# Shaping a helical minibinder for a DUF433 protein

How does a binder cover exposed nonpolar side chains when charged and polar groups lie among them? Burying a nonpolar surface is generally favorable, but a polar group deprived of water needs a new partner. This site on a DUF433 domain-containing protein from Actinomycetota poses both problems at once.

The target sequence: MSTHSGSIQRSFRLSRRTADLLDEASDASGETRNALTDRLLGEAVRTDRHPLIRFRSSEDGRREPWLIGTRLRVRQVITTVRAHGGDIDIASEYLGTAPTNVRAAVDYVADFGDEIERDIERAHEIERREKERWERGRAALT

The starting minibinder, 84 residues long: MSREEREEEVAELAEQLAEEFFEEFEAEGGSDLSDYYAAQRRFVRAAARRFAEEYGDEFEEDDEDDFLSLFNERLYNIVEEFER

Predicted starting complex, target first:
Amino acid sequence: MSTHSGSIQRSFRLSRRTADLLDEASDASGETRNALTDRLLGEAVRTDRHPLIRFRSSEDGRREPWLIGTRLRVRQVITTVRAHGGDIDIASEYLGTAPTNVRAAVDYVADFGDEIERDIERAHEIERREKERWERGRAALT
Amino acid sequence: MSREEREEEVAELAEQLAEEFFEEFEAEGGSDLSDYYAAQRRFVRAAARRFAEEYGDEFEEDDEDDFLSLFNERLYNIVEEFER
Repeated sequence: MSTHSGSIQRSFRLSRRTADLLDEASDASGETRNALTDRLLGEAVRTDRHPLIRFRSSEDGRREPWLIGTRLRVRQVITTVRAHGGDIDIASEYLGTAPTNVRAAVDYVADFGDEIERDIERAHEIERREKERWERGRAALT
Repeated sequence: MSREEREEEVAELAEQLAEEFFEEFEAEGGSDLSDYYAAQRRFVRAAARRFAEEYGDEFEEDDEDDFLSLFNERLYNIVEEFER
């Protein structure tokens, strides 16, 4: 993936305390200040708009949105809603969560659906690779 | 404070605030789940501010998340029952 002209420069004046915290976090994680700022600010704006959503790291290290107070990723909820014809009540019963939580995921997709589609695609790719790895291992036994 | 005591306080506050915000919902003319969903994010943000103001450093981030989840579910249930 080469150039994307959506990157822009913005300048901000930060309090000394905030700047120090950013420096410390950058040093500890090894992320550049630019990368860390973009991620933290992007997640903060999203959770400010959608206060029932939190960002957490998945096993591959990527950050993705989760429903607050649950172990459900937004992509998992959306996949389930689709599998049940868009029926929120059936999906909520299947997932073992209240309908209001399913609605929170749907609200998030209304603003950030392209990102959730990419999360779904990434999860499918990981599943495919694990299945292929298992099959190669099983084939080696014969 | 023991884990059980914190969980009880979180649940009690979530119940209390859900009932308080239901009164505000009614005062604003809210009557059904459609009205509730339109106000939901505002109410959740307000509840988060109240939790932070009342407890500050006493609780961990997971406690706040549990509070908001319980608050939102309780308010949803109250509005659903009210809908007639």

All effects on binding described here, like the structures, are computed rather than measured. Each variant is made from the incumbent, the best design so far, and its mutations carry forward only if it replaces that design.

## R45P and D65N

What follows from placing R45P in the binder's second helix and D65N in its third? The pair is predicted to diminish binding. Binder R45 hydrogen-bonds to the backbone of target D48 and touches P51, while binder D65 forms a salt bridge with target R54. The variant cannot be placed reliably. Proline may disturb the helix, and asparagine lacks the bridging charge.

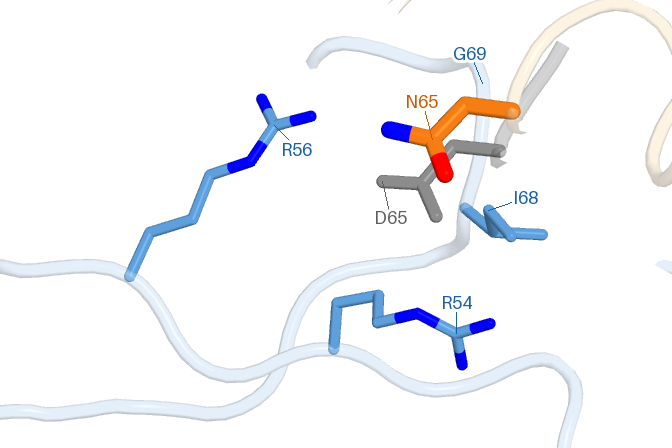
D65N near target R54, R56, I68 and G69, with the old side chain gray, the new one orange and target residues blue. These views use one predicted model apiece and draw its polar contacts as dashes; only those that persist from model to model count as bonds in the text.

## V44A and D66S

How does the binder respond to V44A and D66S? These mutations are predicted to be harmless but offer no advance, so the incumbent stays. Alanine still meets target P51 and L52, as valine does, and binder position 66 has no stable contact in either form.

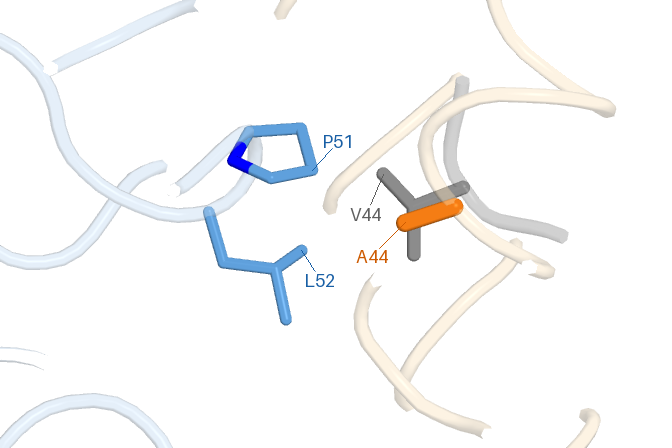
V44A beside target P51 and L52.

## S69Q and Y76F

What about S69Q with Y76F? The predicted effect is negative. Binder S69 rests against target I68, and binder Y76 against target P99 and T100. With the variant's position uncertain, the effects of the longer glutamine and the missing ring hydroxyl cannot be separated.

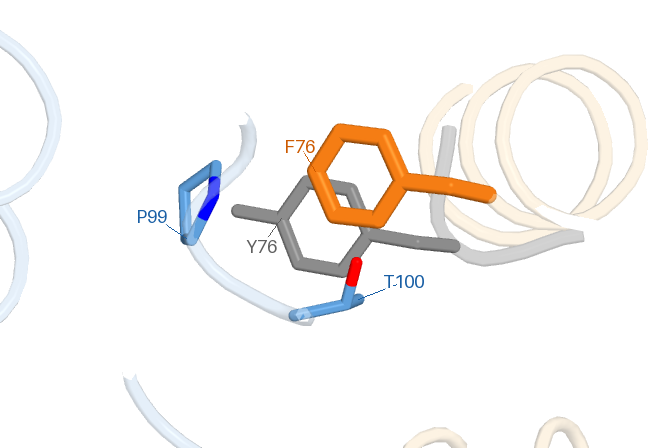
Y76F beside target P99 and T100.

## Y37M and N72I

Does the site suit the less polar side chains of Y37M and N72I? A large loss is predicted. Binder Y37 lies against target T100 and R103, while binder N72 touches target L52 and hydrogen-bonds to T100. No dependable arrangement emerges for the variant, which may miss the ring, the amide or both.

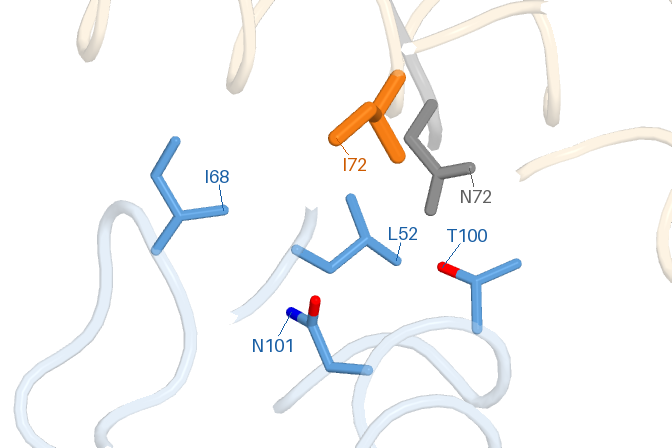
N72I among target L52, I68, T100 and N101.

## E9R and L13Y

What do E9R and L13Y do in the binder's first helix? They are predicted to boost binding, and this variant becomes the incumbent. Neither position touches the target consistently before or after, so the contacts do not explain the result.

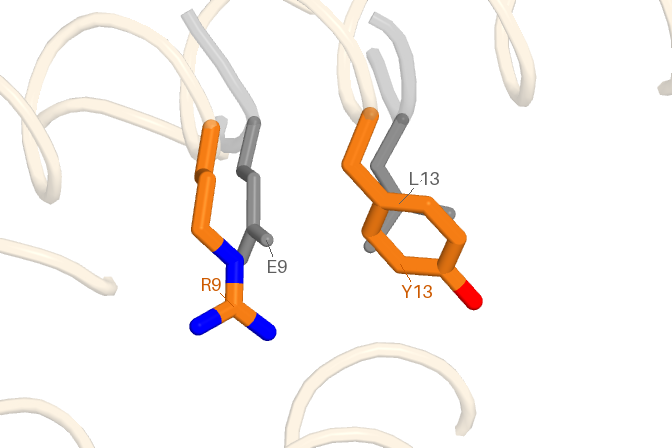
E9R and L13Y, with no target residue near enough to be drawn.

## Y37F and Q40R

How does Y37F fare alongside Q40R? The combination is predicted to be very harmful. Binder Y37 meets target T100 and R103, and binder Q40 touches target L52 while hydrogen-bonding to T100. The new contacts are unresolved. Arginine may fit poorly where the smaller, neutral amide sits, though the lost tyrosine hydroxyl could also matter.

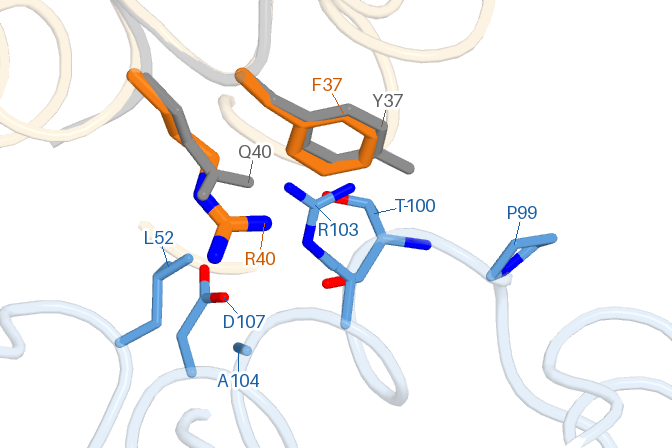
Y37F and Q40R overlaid on the earlier design's pose, near target L52, T100, R103 and D107.

## V44L and R45K

What comes of two conservative mutations, V44L and R45K? A large gain is predicted, and both carry forward. Leucine offers more nonpolar surface to valine's partners, target P51 and L52. In the incumbent, binder R45 touches target P51 and hydrogen-bonds to the backbones of D48 and R49. Lysine concentrates on target D48, lying against it, keeping that backbone bond and adding a salt bridge.

Elsewhere, binder R41 gains its own salt bridge and backbone hydrogen bond with target D48, binder Y36 reaches target T100, and binder Q40 leaves target L52. Fuller packing and better charge pairing may both contribute.

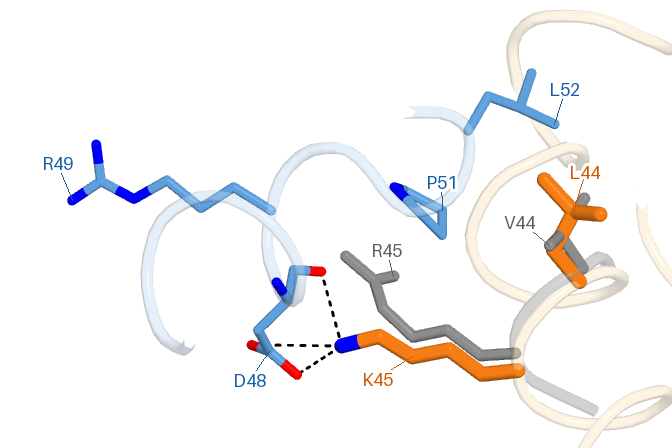
V44L and R45K beside target D48, R49, P51 and L52.

## Y37F and L44A

What happens when Y37F accompanies L44A? Predicted binding falls sharply. Binder F37 still meets target T100 and R103, and binder A44 still meets target P51 and L52. However, binder Y36 loses target T100, binder Q40 returns to target L52, and binder R41 trades its bonds to target D48 for contact with H50 and a salt bridge to D111.

Several shifts seen in the preceding variant thus reverse. Leucine may support a seating that neither valine nor alanine provides, although Y37F could share responsibility.

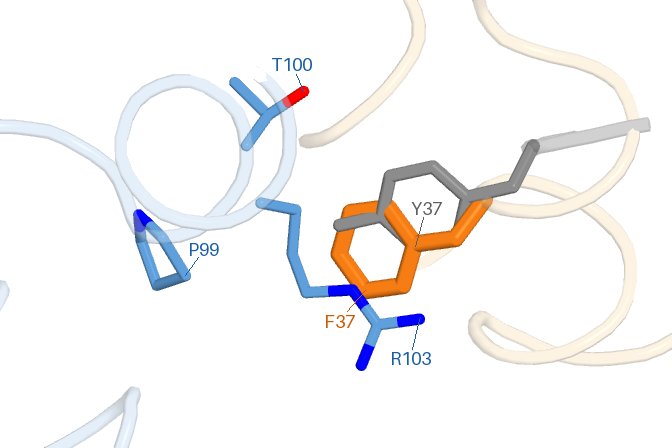
Y37F near target P99, T100 and R103.

## K45Q and D65E

How do K45Q and D65E affect the design? Their predicted effect is strongly negative. Binder K45 pairs with target D48, while binder D65 pairs with target R54 and also touches I68. The variant has no trustworthy placement. Glutamine cannot form a salt bridge, and glutamate's extra length may misplace its charge.

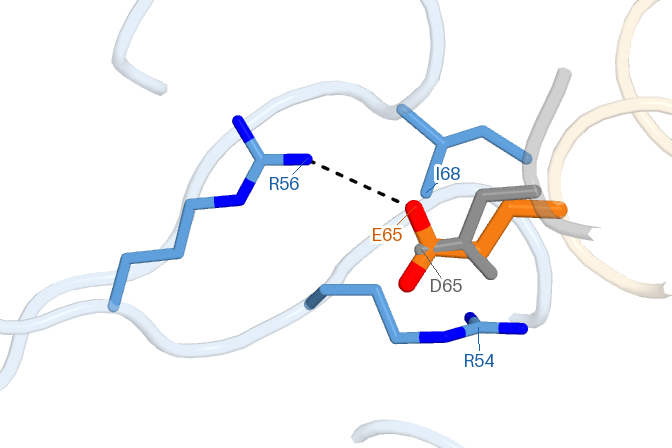
D65E near target R54, R56 and I68.

## E64K and D65E

What if D65E comes with E64K instead? This too is predicted to diminish binding greatly, and the bound geometry is unclear. Binder E64 has no lasting target contact, so suspicion falls on the bridge from binder D65 to target R54. Still, reversing a neighboring charge could be costly by itself.

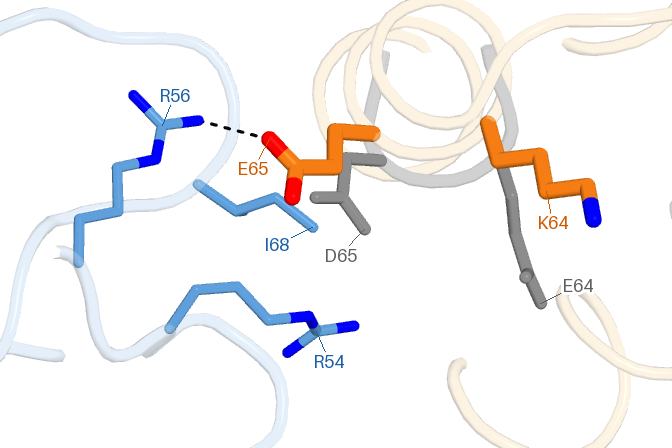
E64K and D65E with target R54, R56 and I68.

## S69Y and E73N

Where do S69Y and E73N take the design? They are predicted to be helpful and join the incumbent. Serine reaches only target I68, whereas tyrosine spreads across the loop of I68, G69 and T70. Binder N73 gives up glutamate's contact with target A98 but retains the hydrogen bond to N101. Broader coverage of the loop is a plausible reason, though neither mutation is tested alone.

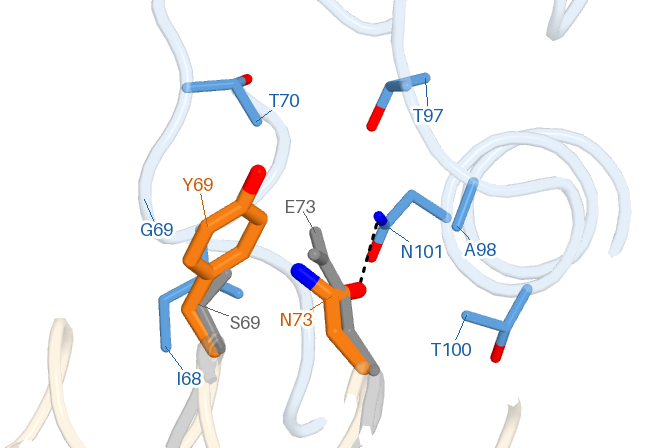
S69Y and E73N near target I68, G69, T70, A98 and N101.

## Y37L and Y69M

Can Y37L and Y69M do the work of two aromatic rings? The predicted loss is large. Binder L37 holds neither target T100 nor R103, and binder M69 retains only G69 of the target loop. Binder Y36 also loses its contact and hydrogen bond with target T100, and binder N73 its bond to target N101. The rings may therefore help seat their neighbors.

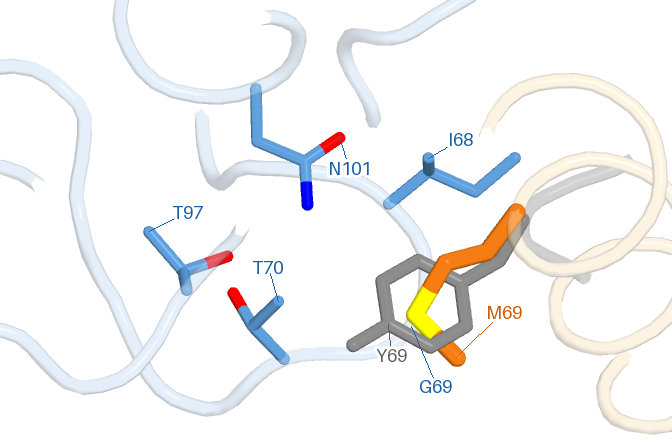
Y69M near target I68, G69 and T70.

## Y69A and R84Q

What is the effect of Y69A with R84Q? It is predicted to be very harmful. Alanine keeps target I68 but misses G69 and T70, and binder Y36 and N73 again lose their bonds to target T100 and N101. Binder position 84 makes no stable contact either way, so the missing ring is the likelier cause.

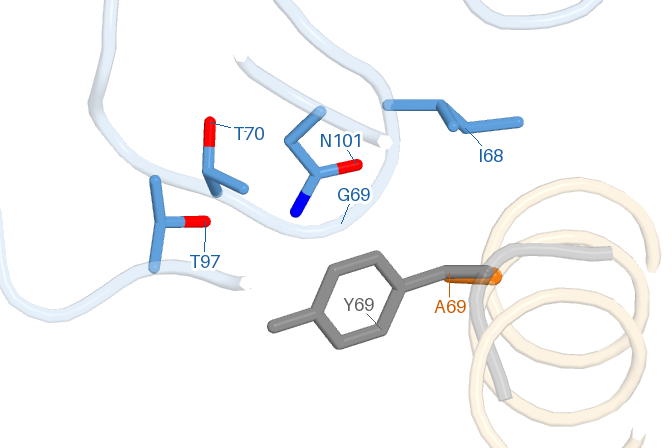
Y69A near target I68, G69, T70 and N101.

## Y36W and Y69E

How do Y36W and Y69E compare with the tyrosines they replace? They are predicted to weaken binding greatly. Binder Y36 hydrogen-bonds to target T100, and binder Y69 covers the target loop around G69. The variant's contacts cannot be read with confidence, but tryptophan lacks the hydroxyl, and glutamate puts a charge where a broad ring lies.

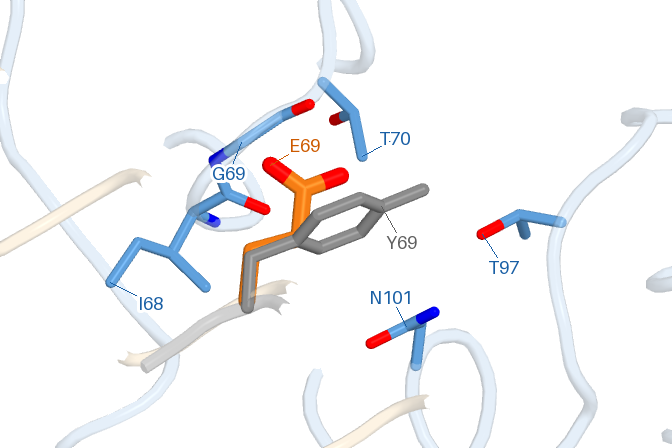
Y69E overlaid on the earlier design's pose, near target I68, G69 and T70.

## Y36L and N72I

What results from the nonpolar pair Y36L and N72I? The predicted effect is strongly negative. Binder Y36 and N72 both hydrogen-bond to target T100, and the asparagine also touches target L52. No reliable complex emerges, perhaps because neither new side chain can make those bonds.

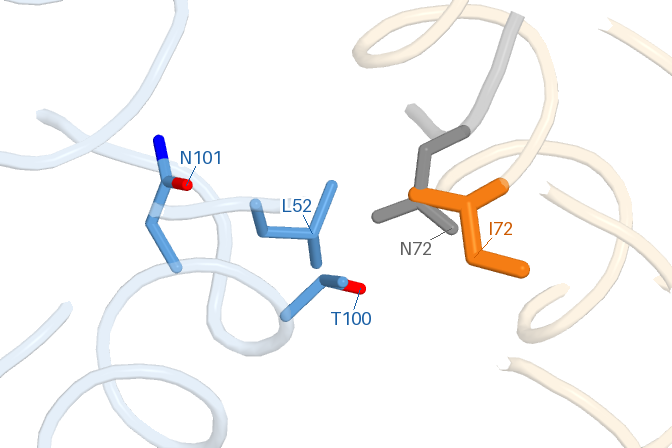
N72I near target L52, T100 and N101.

## L44A and D65E

How does shortening one side chain with L44A combine with lengthening another through D65E? The result is a large predicted loss. Binder L44 covers target P51 and L52, and binder D65 engages target R54 and I68. The variant's placement is uncertain. Both mutations have accompanied predicted losses before, but never alone.

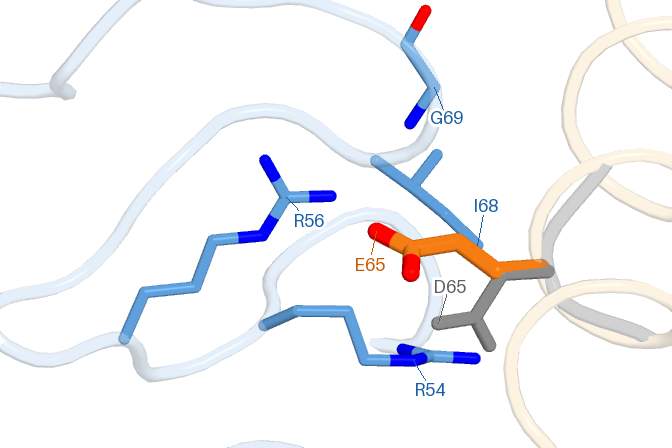
D65E overlaid on the earlier design's pose, near target R54, R56, I68 and G69.

## D65V and Y69A

What does D65V do together with Y69A? The pair is predicted to diminish binding. Both new side chains touch only target I68, giving up the salt bridge to R54 and the coverage of G69 and T70. The predicted loss is milder than for Y69A with R84Q, which cautions against treating that bridge as indispensable.

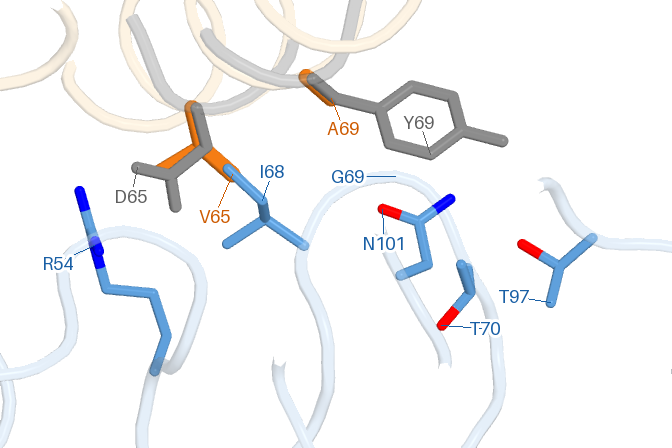
D65V and Y69A near target R54, I68, G69 and T70.

## Y37V and Y76A

How does the interface take the smaller side chains of Y37V and Y76A? A steep loss is predicted. Binder V37 leaves target T100 and only grazes R103, while binder A76 keeps target T100 but loses P99. Binder Y36 also parts from target T100, suggesting that the rings around this threonine work together.

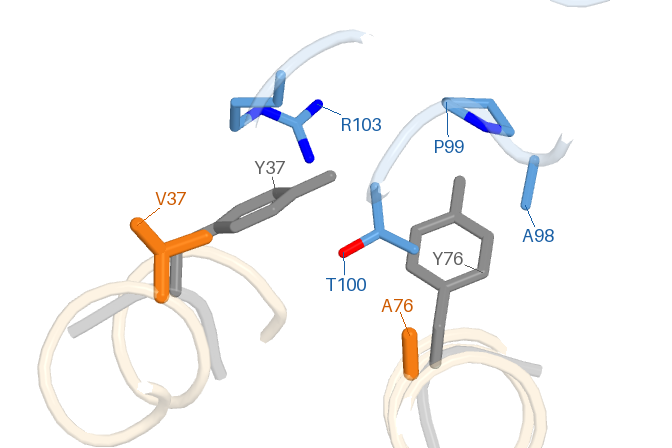
Y37V and Y76A near target A98, P99, T100 and R103.

## The resulting design

The best design overall carries E9R, L13Y, V44L, R45K, S69Y and E73N. It is predicted to bind far better than the start, with a confidently modelled interface.

Its sequence: MSREEREERVAEYAEQLAEEFFEEFEAEGGSDLSDYYAAQRRFLKAAARRFAEEYGDEFEEDDEDDFLYLFNNRLYNIVEEFER

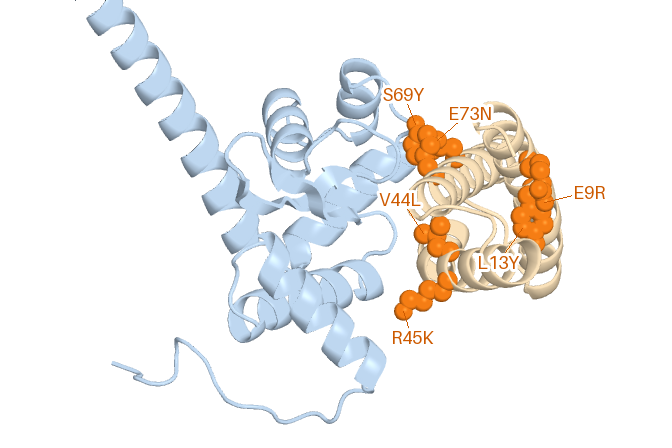
The whole final complex, with the target pale blue, the binder pale orange and side chains that differ from the start as orange spheres.

## What this target wants from a binder

The predictions favor tyrosines at binder positions 36, 37 and 76 around target T100, and another at binder position 69 across the target loop from I68 to T70. Leucines supply nonpolar contact, with binder L44 on target P51 and L52 and binder L68 on target I68.

The favored design also gives polar groups partners. Binder R41 and K45 pair with target D48, and binder D65 with target R54. Binder Y36, Q40 and N72 hydrogen-bond to target T100, and binder N73 to target N101. Binder R9 and Y13 are favored together for reasons the contacts leave open.

Because mutations come in pairs, each single-position preference is an inference. With that caution, the predictions argue against replacing the interface tyrosines, making binder position 72 nonpolar, putting arginine at 40, shrinking leucine at 44, removing the positive charge at 45 or exchanging aspartate at 65, even for glutamate.